# Tuning a nanobody against a DUF7674 protein

The target is a DUF7674 family protein from Rhodocyclales bacteria, and the sequence here may be just one domain of it. The site is a mostly helical surface with hydrophobic and charged side chains, approached by a 117-residue nanobody.

Target sequence: MQTNAEFFRDARSKFPSLTEKADFHHLKYWGETPSEEQDSYSWFESVARALNSEMKREAYVKETRDFFAYVATILGNSSTEVQNCIDVAFVENLFWEVSPTKAGPYWALLPKSLQELYVDFHHRTPL

Starting nanobody: QVQLQESGGGLVQAGGSLRLSCKASGITVSTNIMTWYRQAPGKERELVALITTDGNTQTVDSVKGRFTISRDNVQNTVYLEMNNLKPEDTAVYYCNALGVYTDDRYWGQGTQVTVSS

Here is the predicted structure of the unmutated complex.
């Protein structure tokens, strides 16, 4: 995975249900539907917002697990550009305003490589 | 039919110990995230400890070093060993199973733990 545009296309193709949720949050926050040319980085912030919303509802566990595994695979096989997008746009924004009680099972499903990125930035777990 | 049955609760003095058990039927504890939650009167339910399918454990800071979650796959049972109990640990303790491949969630009926000062 070499570019954020490539990552954007691949994620949307493989996770259509999550894409619908992320696009809703993207439109709500940014006022526009995402485009590959302008929003390939910021859309992954919108993905994190969508998942945080599902965590607050204690829902979407299987799809969240599958997406976490996918992102961890991309992290291990990608350019510095894509790695930075995963770290800063996605992982940094996970668990925002999610209580420790609701975050627990999703944190347990987050692969160690992504947990390390989270802890390196936040200096704590979301528990 | 899935059932989670907690036991081992009761009244104990501060500084004491209890071991809670959660016996599962209809599911396998090793293929679920198994979690202990607690709820005190007038408070929201809170996570206490969990054990993953791989056997990794996590505990919340307020009980770290005092509570230990463990699993016996042969008995299909999860335990919460609670040491150095404090009055603030008084709550109903619930066992929960979460299927990581199914989104299914199952709850036990709870067991009361009361810690007197």
């Amino acid at each position: 995975m070499q570019t954020n545009a490539e990552f954007f296309r691949d994620a949307r193709s493989k996770f259509p249900s999550l894409t619908e949720k992320a696009d809703f949050h993207h439109l709500k926050y940014w006022g526009e539907t995402p485009s590959e040319e302008q929003d390939s980085y910021s859309w992954f912030e919108s993905v994190a917002r969508a998942l945080n919303s599902e965590m607050k509802r204690e829902a979407y566990v299987k799809e969240t697990r599958d997406f976490f595994a996918y992102v961890a695979t991309i992290l291990g096989n990608s350019s510095t550009e894509v790695q930075n997008c995963i770290d800063v746009a996605f992982v940094e924004n996970l668990f925002w305003e999610v209580s420790p009680t609701k975050a627990g099972p999703y944190w347990a499903l987050l692969p160690k490589s992504l947990q390390e990125l989270y802890v390196d930035f936040h200096h704590r777990t979301p528990l | 039919q899935v059932q989670l049955q907690e036991s081992g609760g009761g009244l104990v003095q501060a500084g004491g110990s209890l071991r809670l058990s959660c016996k599962a039927s209809g599911i396998t504890v090793s293929t679920n995230i198994m979690t202990w939650y607690r709820q005190a009167p007038g408070k929201e339910r809170e996570l206490v400890a969990l054990i993953t399918t791989d056997g990794n454990t996590q505990t919340v800071d307020s009980v770290k070093g005092r509570f230990t979650i463990s699993r016996d796959n042969v008995q299909n049972t999860v335990y919460l060993e609670m040491n150095n109990l404090k009055p603030e640990d008084t709550a109903v303790y619930y066992c929960n199973a979460l299927g990581v491949y199914t989104d299914d969630r199952y709850w036990g009926q709870g067991t009361q733990v009361t810690v007197s000062s």

Residues are numbered sequentially along each chain, not by an antibody scheme. Every structure and binding outcome here is computed rather than measured.

At the start, the nanobody's framework residues Tyr37 and Leu47 rest on target Thr101. CDR1 meets target Leu109, CDR2 covers Gly104, Ala108 and Leu127, and CDR3 reaches Val61, Lys62, Arg65, Pro105 and Leu109. Each step mutates the template, meaning the best nanobody so far.

## Step 1: Gln58Ala, Val100Gln, Tyr101Ser

Per the model, Gln58Ala, Val100Gln and Tyr101Ser together probably impair recognition severely. In the template, Gln58 lies against target Leu127, Val100 against target Arg65 and Leu109, and Tyr101 against Arg65. Shrinking two side chains and making another polar may remove too much packing, but the variant has no reliable pose to check.

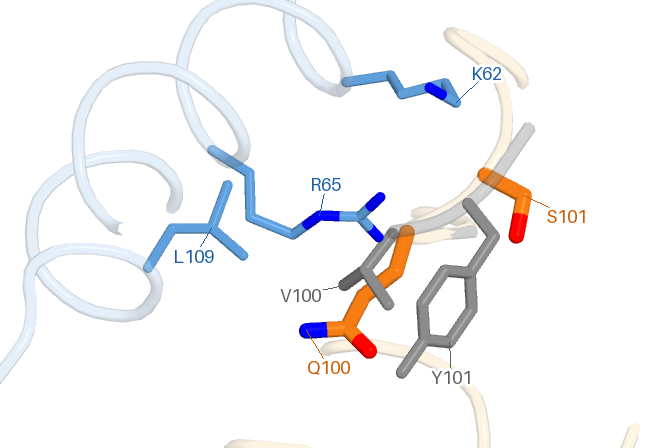
Val100Gln and Tyr101Ser near target Lys62, Arg65 and Leu109, with old side chains gray, new ones orange and target residues blue. Dashes in these pictures mark polar contacts in a single prediction; the text goes by what most predictions agree on, which may be fewer bonds.

## Step 2: Thr52Ala, Leu98Phe, Val100Thr

The Thr52Ala, Leu98Phe, Val100Thr variant's predicted affinity decreases. Phe98 keeps target Val61 and Pro105 and adds Tyr106. However, Ala52 only grazes target Ala108, and Thr100 loses valine's packing and backbone hydrogen bond with target Arg65. These losses may outweigh the gains, though no single mutation can be blamed.

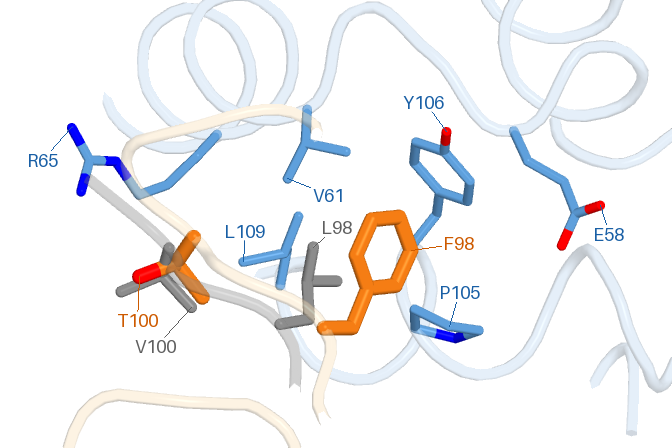
Val100Thr and Leu98Phe with target Glu58, Val61, Arg65, Pro105, Tyr106 and Leu109.

## Step 3: Leu98Glu

Leu98Glu brings a large predicted loss of affinity. Leu98, in CDR3, sits against target Val61 and Pro105, and the variant cannot be placed with confidence. A carboxylate is probably costly here, since it would shed water with no partner among these nonpolar neighbors.

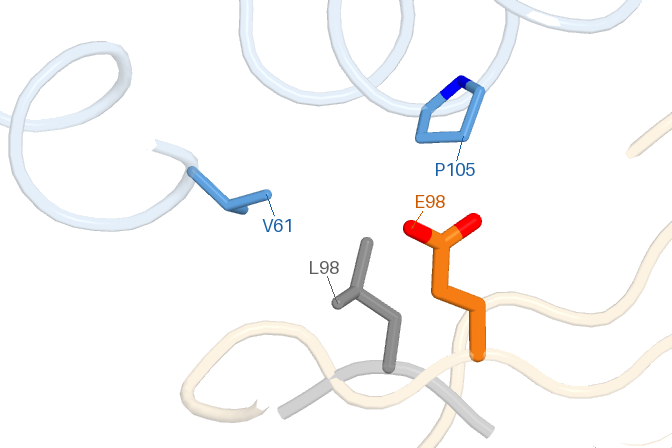
Leu98Glu beside target Val61 and Pro105.

## Step 4: Asp54Asn, Arg105Asn

Asp54Asn with Arg105Asn probably weakens recognition, according to the model. Position 54 has no lasting contact either way. Asn105 hydrogen-bonds to target Glu58, which arginine only brushed, but nanobody Val100 and Tyr101 lose contacts with target Arg65. The new bond apparently does not make up for a looser fit elsewhere.

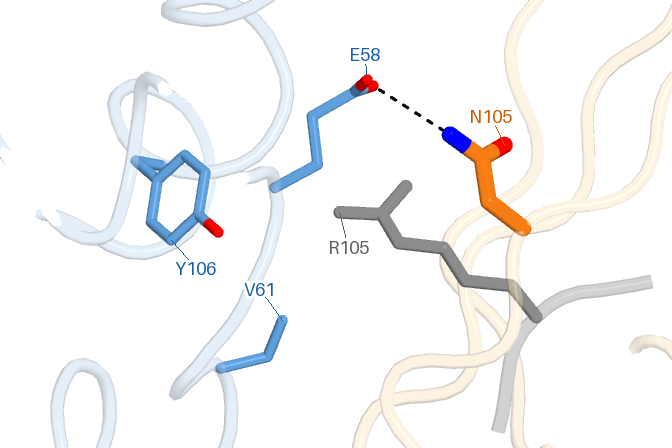
Arg105Asn near target Glu58, Val61 and Tyr106.

## Step 5: Leu98Pro

The Leu98Pro variant's computed affinity falls sharply, and no dependable pose emerges. Proline lacks leucine's reach toward target Val61 and Pro105, and its ring restricts the backbone, which may distort the base of CDR3.

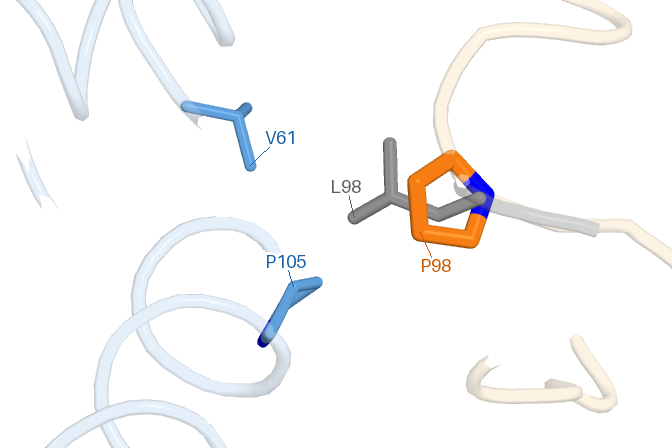
Leu98Pro, laid onto the template's pose, beside target Val61 and Pro105.

## Step 6: Thr52Ser

Thr52Ser brings a predicted gain in affinity. Threonine packed on target Ala108, whereas serine, a methyl group smaller, only skims it. Meanwhile nanobody Ile33 gains contact with target Pro105, so the trim may let the surfaces settle together. Ser52 enters the template.

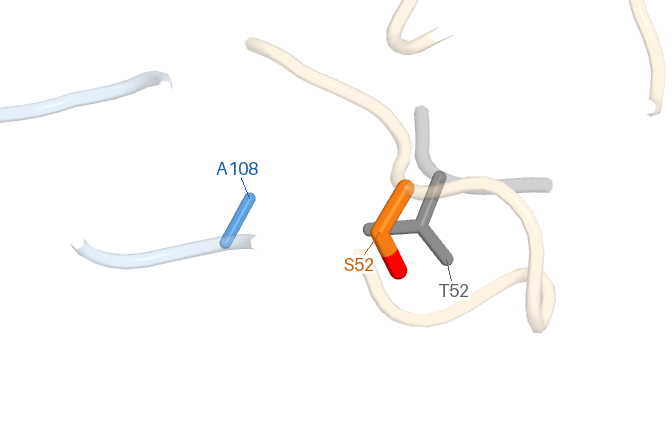
Thr52Ser beside target Ala108.

## Step 7: Tyr101Leu, Thr102His, Arg105Lys

In the model, Tyr101Leu, Thr102His and Arg105Lys together probably impair recognition. Position 102 makes no persistent contact, and Lys105 preserves arginine's hydrogen bond to the backbone of target Glu58. The clearest change is that Leu101 makes only glancing contact with target Arg65, where tyrosine packed. That is a plausible cause, though not an isolated one.

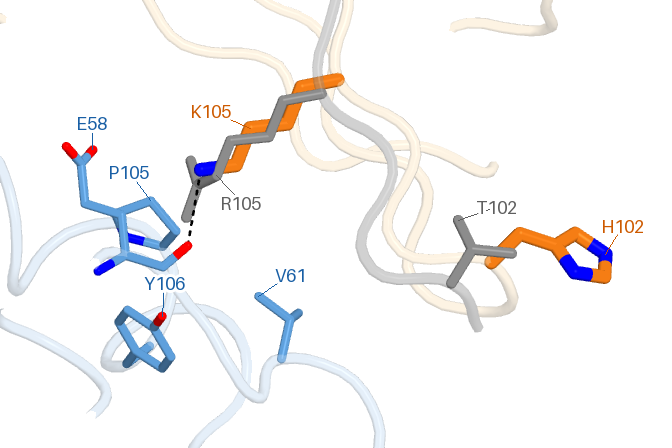
Arg105Lys and Thr102His with target Glu58, Val61, Pro105 and Tyr106.

## Step 8: Ile33Asn, Leu50Phe, Asp103Glu

The Ile33Asn, Leu50Phe, Asp103Glu variant's predicted affinity drops steeply, with no trustworthy pose. Asparagine puts a polar group where Ile33 covered target Pro105, Ala108 and Leu109. Phenylalanine adds bulk over target Gly104 and Ala108, and glutamate lengthens a residue that hydrogen-bonded to the backbone of target Val61 and Lys62. Any of these could disturb the fit.

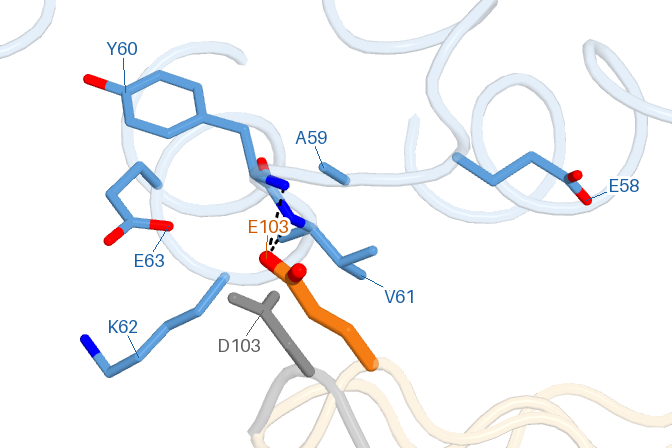
Asp103Glu beside the target stretch from Glu58 to Glu63.

## Step 9: Asp54Leu, Gln58Glu, Tyr101Glu

Asp54Leu, Gln58Glu and Tyr101Glu together yield a predicted affinity gain. Leu54 has no stable contact yet. Nanobody Glu58 keeps glutamine's packing on target Trp107 and Leu127 and adds a hydrogen bond to Trp107. Glu101 trades tyrosine's packing on target Arg65 for salt bridges with Lys62 and Arg65. Both glutamates find complementary partners, which probably explains the shared gain. All three mutations join the template.

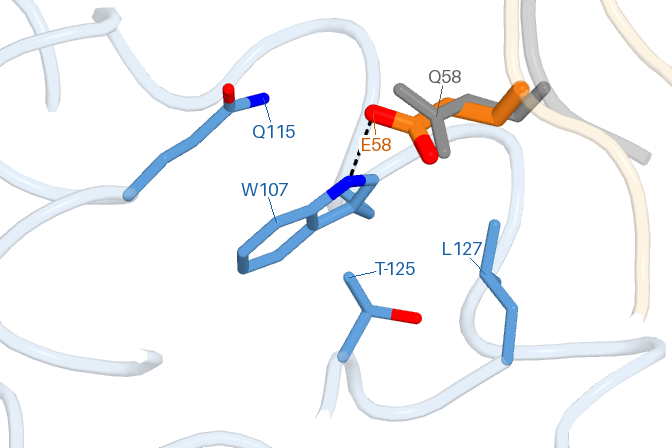
Gln58Glu with target Trp107, Gln115, Thr125 and Leu127.

## Step 10: Val100Ala

Per the model, Val100Ala probably impairs recognition. Valine packs against target Val61, Arg65 and Leu109, while alanine hardly reaches them. Removing two methyl groups likely leaves this part of the interface underfilled.

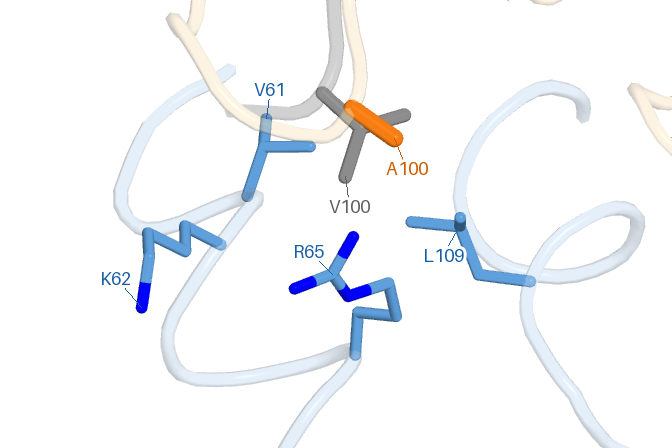
Val100Ala among target Val61, Lys62, Arg65 and Leu109.

## Step 11: Leu50Val, Asp103Gly

The Leu50Val, Asp103Gly variant's predicted affinity increases. Val50 still covers target Gly104 and Ala108, and nanobody Ser52 now packs on Ala108 and hydrogen-bonds to its backbone. Gly103 gives up aspartate's contact with target Val61, and some packing on target Pro105, Ala108 and Leu109 goes too. The shorter valine may let CDR2 sit closer, but glycine could also contribute. Both mutations are carried forward.

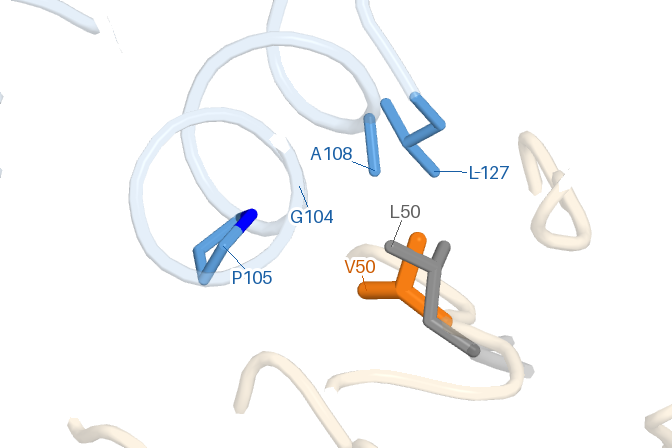
Leu50Val with target Gly104, Pro105, Ala108 and Leu127.

## Step 12: Val50Tyr

Val50Tyr results in a predicted loss of affinity. The ring keeps target Gly104 and Ala108 and adds Trp107, but nanobody Ser52 loses its hydrogen bond and packing with Ala108. The extra bulk seems to push CDR2 out of position, despite new contacts elsewhere.

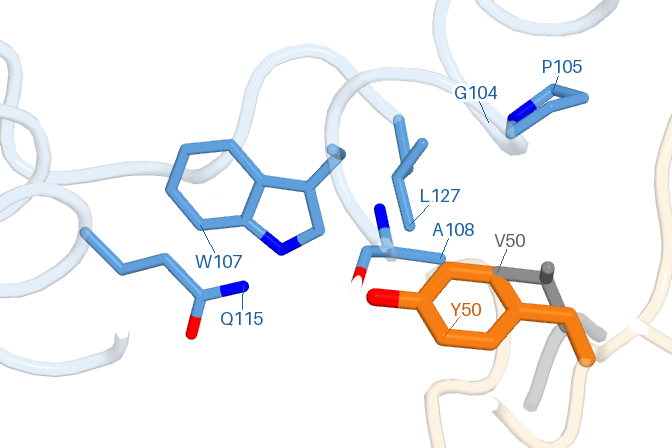
Val50Tyr with target Gly104, Pro105, Trp107, Ala108, Gln115 and Leu127.

## Step 13: Val50Leu, Asn56Asp

The model suggests that Val50Leu with Asn56Asp weakens recognition. Leu50 touches the same residues as valine, yet Ser52 again lets go of target Ala108. Asp56 forms a salt bridge with target Lys112 but loses asparagine's hydrogen bonds to the backbone of target Ala108 and Leu110. Unlike asparagine, aspartate's side chain cannot donate to backbone carbonyls, so either mutation could be responsible.

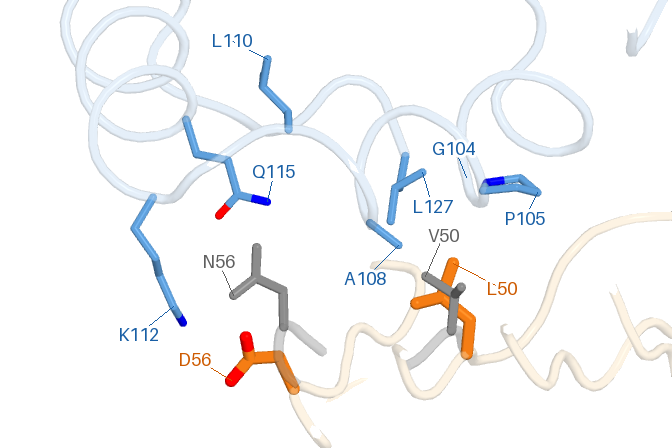
Asn56Asp and Val50Leu with target residues including Gly104, Ala108, Leu110 and Lys112.

## Step 14: Val50Ile, Leu98Pro, Arg105Phe

The Val50Ile, Leu98Pro, Arg105Phe variant's computed affinity plunges, and its pose is uncertain. Isoleucine adds bulk over target Gly104, and phenylalanine cannot replace arginine's hydrogen bond to target Glu58. Leu98Pro was severely damaging on its own in step 5, so little can be concluded about the other two.

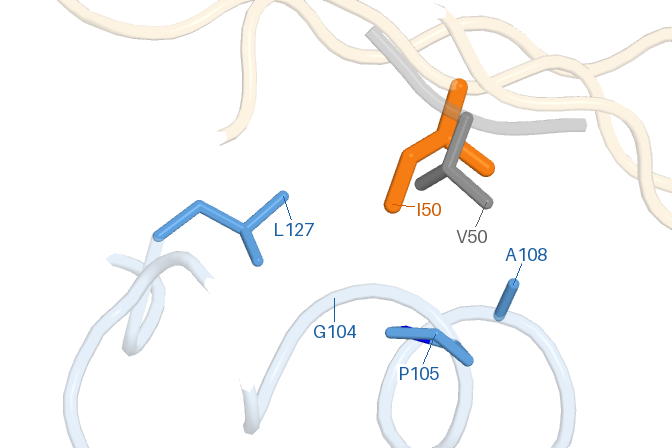
Val50Ile with target Gly104, Pro105, Ala108 and Leu127.

## Step 15: Val50Ser, Ser52Ile, Arg105Tyr

Val50Ser, Ser52Ile and Arg105Tyr together produce a large predicted loss. The model finds no convincing pose. Position 50 turns polar over target Gly104 and Ala108, position 52 swaps its hydroxyl for bulk beside Ala108, and position 105 loses its positive charge near target Glu58. Each could plausibly contribute.

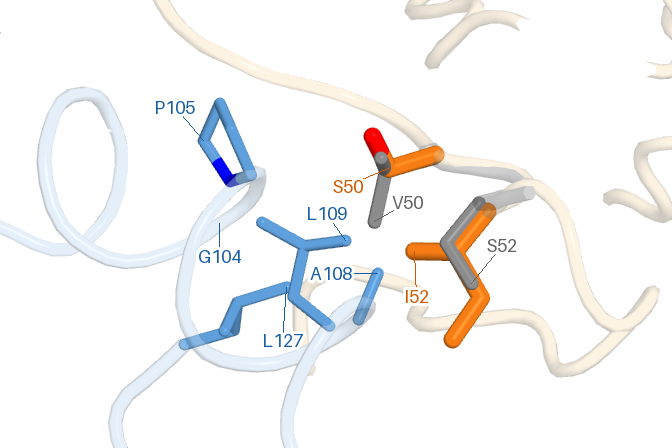
Ser52Ile and Val50Ser, laid onto the template's pose, near target Gly104, Ala108 and Leu109.

## Step 16: Ile33Phe, Arg105Lys

Per the model, Ile33Phe with Arg105Lys probably impairs recognition greatly. No reliable pose is available, but lysine kept the hydrogen bond to target Glu58 in step 7. Suspicion therefore falls more on Phe33, whose ring may not fit where isoleucine meets target Pro105 and Leu109.

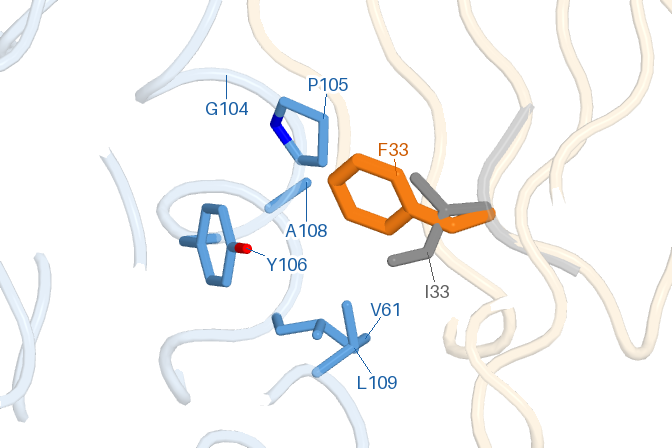
Ile33Phe, laid onto the template's pose, near target Pro105, Ala108 and Leu109.

## Step 17: Ser52Gln, Glu58Asn

The Ser52Gln, Glu58Asn variant's predicted affinity decreases sharply. Gln52 still touches target Ala108 but loses serine's hydrogen bond to it and the contact with Leu109. Asn58 keeps the bond to target Trp107 but no longer reaches Thr125. Nanobody Val50 and Leu54 also leave target Gly104 and Leu109, respectively, suggesting that CDR2 as a whole is displaced.

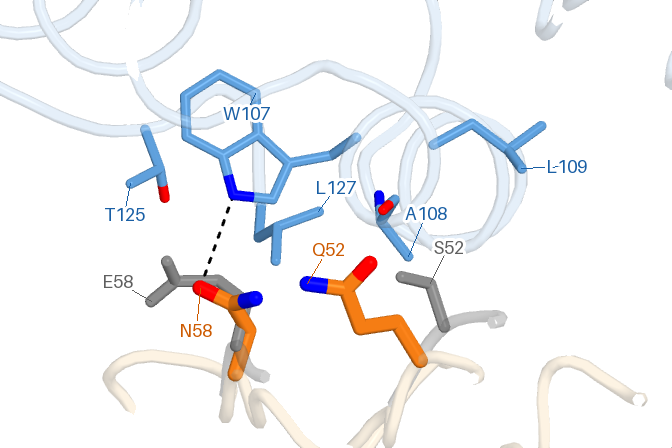
Glu58Asn and Ser52Gln with target Trp107, Ala108, Leu109, Thr125 and Leu127.

## Step 18: Val100Tyr

Val100Tyr leads to a large predicted loss of affinity. Tyrosine hydrogen-bonds to target Arg65 and Asp66 but abandons valine's packing on target Val61. Nanobody Glu101 loses its salt bridge to target Lys62, and Arg105 its bond to target Glu58. The ring probably forces CDR3 to shift, costing more than it adds.

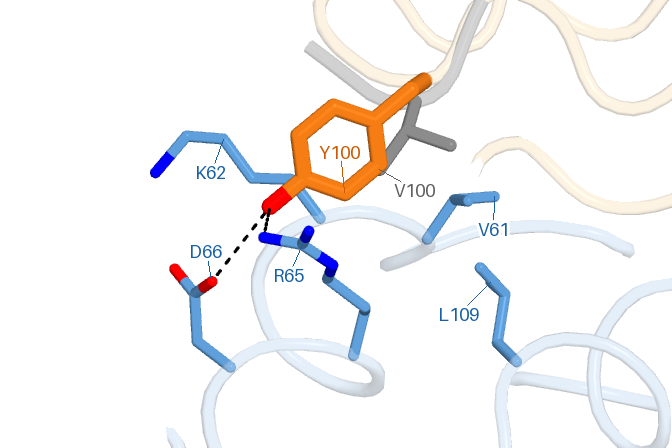
Val100Tyr with target Val61, Lys62, Arg65, Asp66 and Leu109.

## The resulting nanobody

The best design is the template from step 11, carrying Leu50Val, Thr52Ser, Asp54Leu, Gln58Glu, Tyr101Glu and Asp103Gly. Its modeled interface is confident, and its predicted binding is far better than that of the starting nanobody.

Final nanobody: QVQLQESGGGLVQAGGSLRLSCKASGITVSTNIMTWYRQAPGKERELVAVISTLGNTETVDSVKGRFTISRDNVQNTVYLEMNNLKPEDTAVYYCNALGVETGDRYWGQGTQVTVSS

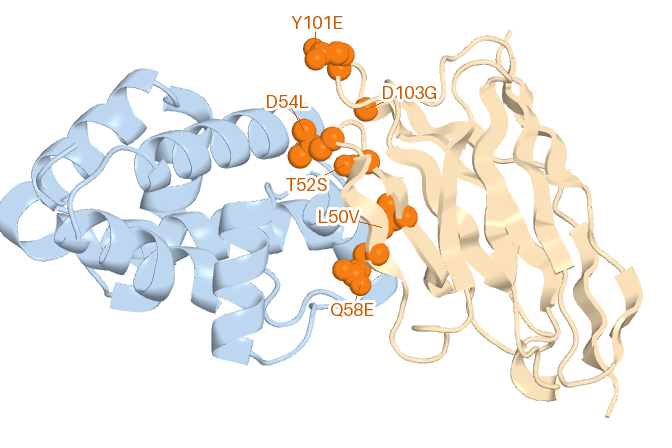
The final complex, with the target pale blue, the nanobody pale orange and side chains that differ from the start as orange spheres.

## What this target wants

Over the target helix bearing Gly104, Ala108 and Leu109, the predictions favor compact side chains: Ile33, Val50 and Ser52, with Ser52 and Asn56 hydrogen-bonding to the target backbone. Leu54 adds packing on target Leu109, while framework Tyr37 and Leu47 hold target Thr101.

Near target Val61, they favor aliphatic Leu98 and Val100, with valine beating both a smaller and a larger replacement. Around these, they favor matched polar partners: nanobody Glu101 for target Lys62 and Arg65, Glu58 for target Trp107, Asp61 for target Arg124, and Arg105 for the backbone of target Glu58. Support for these pairings comes from modeled contacts and combined mutations only.

The predictions disfavor glutamate or proline at nanobody position 98, tyrosine at 50 or 100, and, less certainly, bulk at 33 or 52. Above all, they disfavor a new contact that comes at the expense of its neighbors' hydrogen bonds and packing.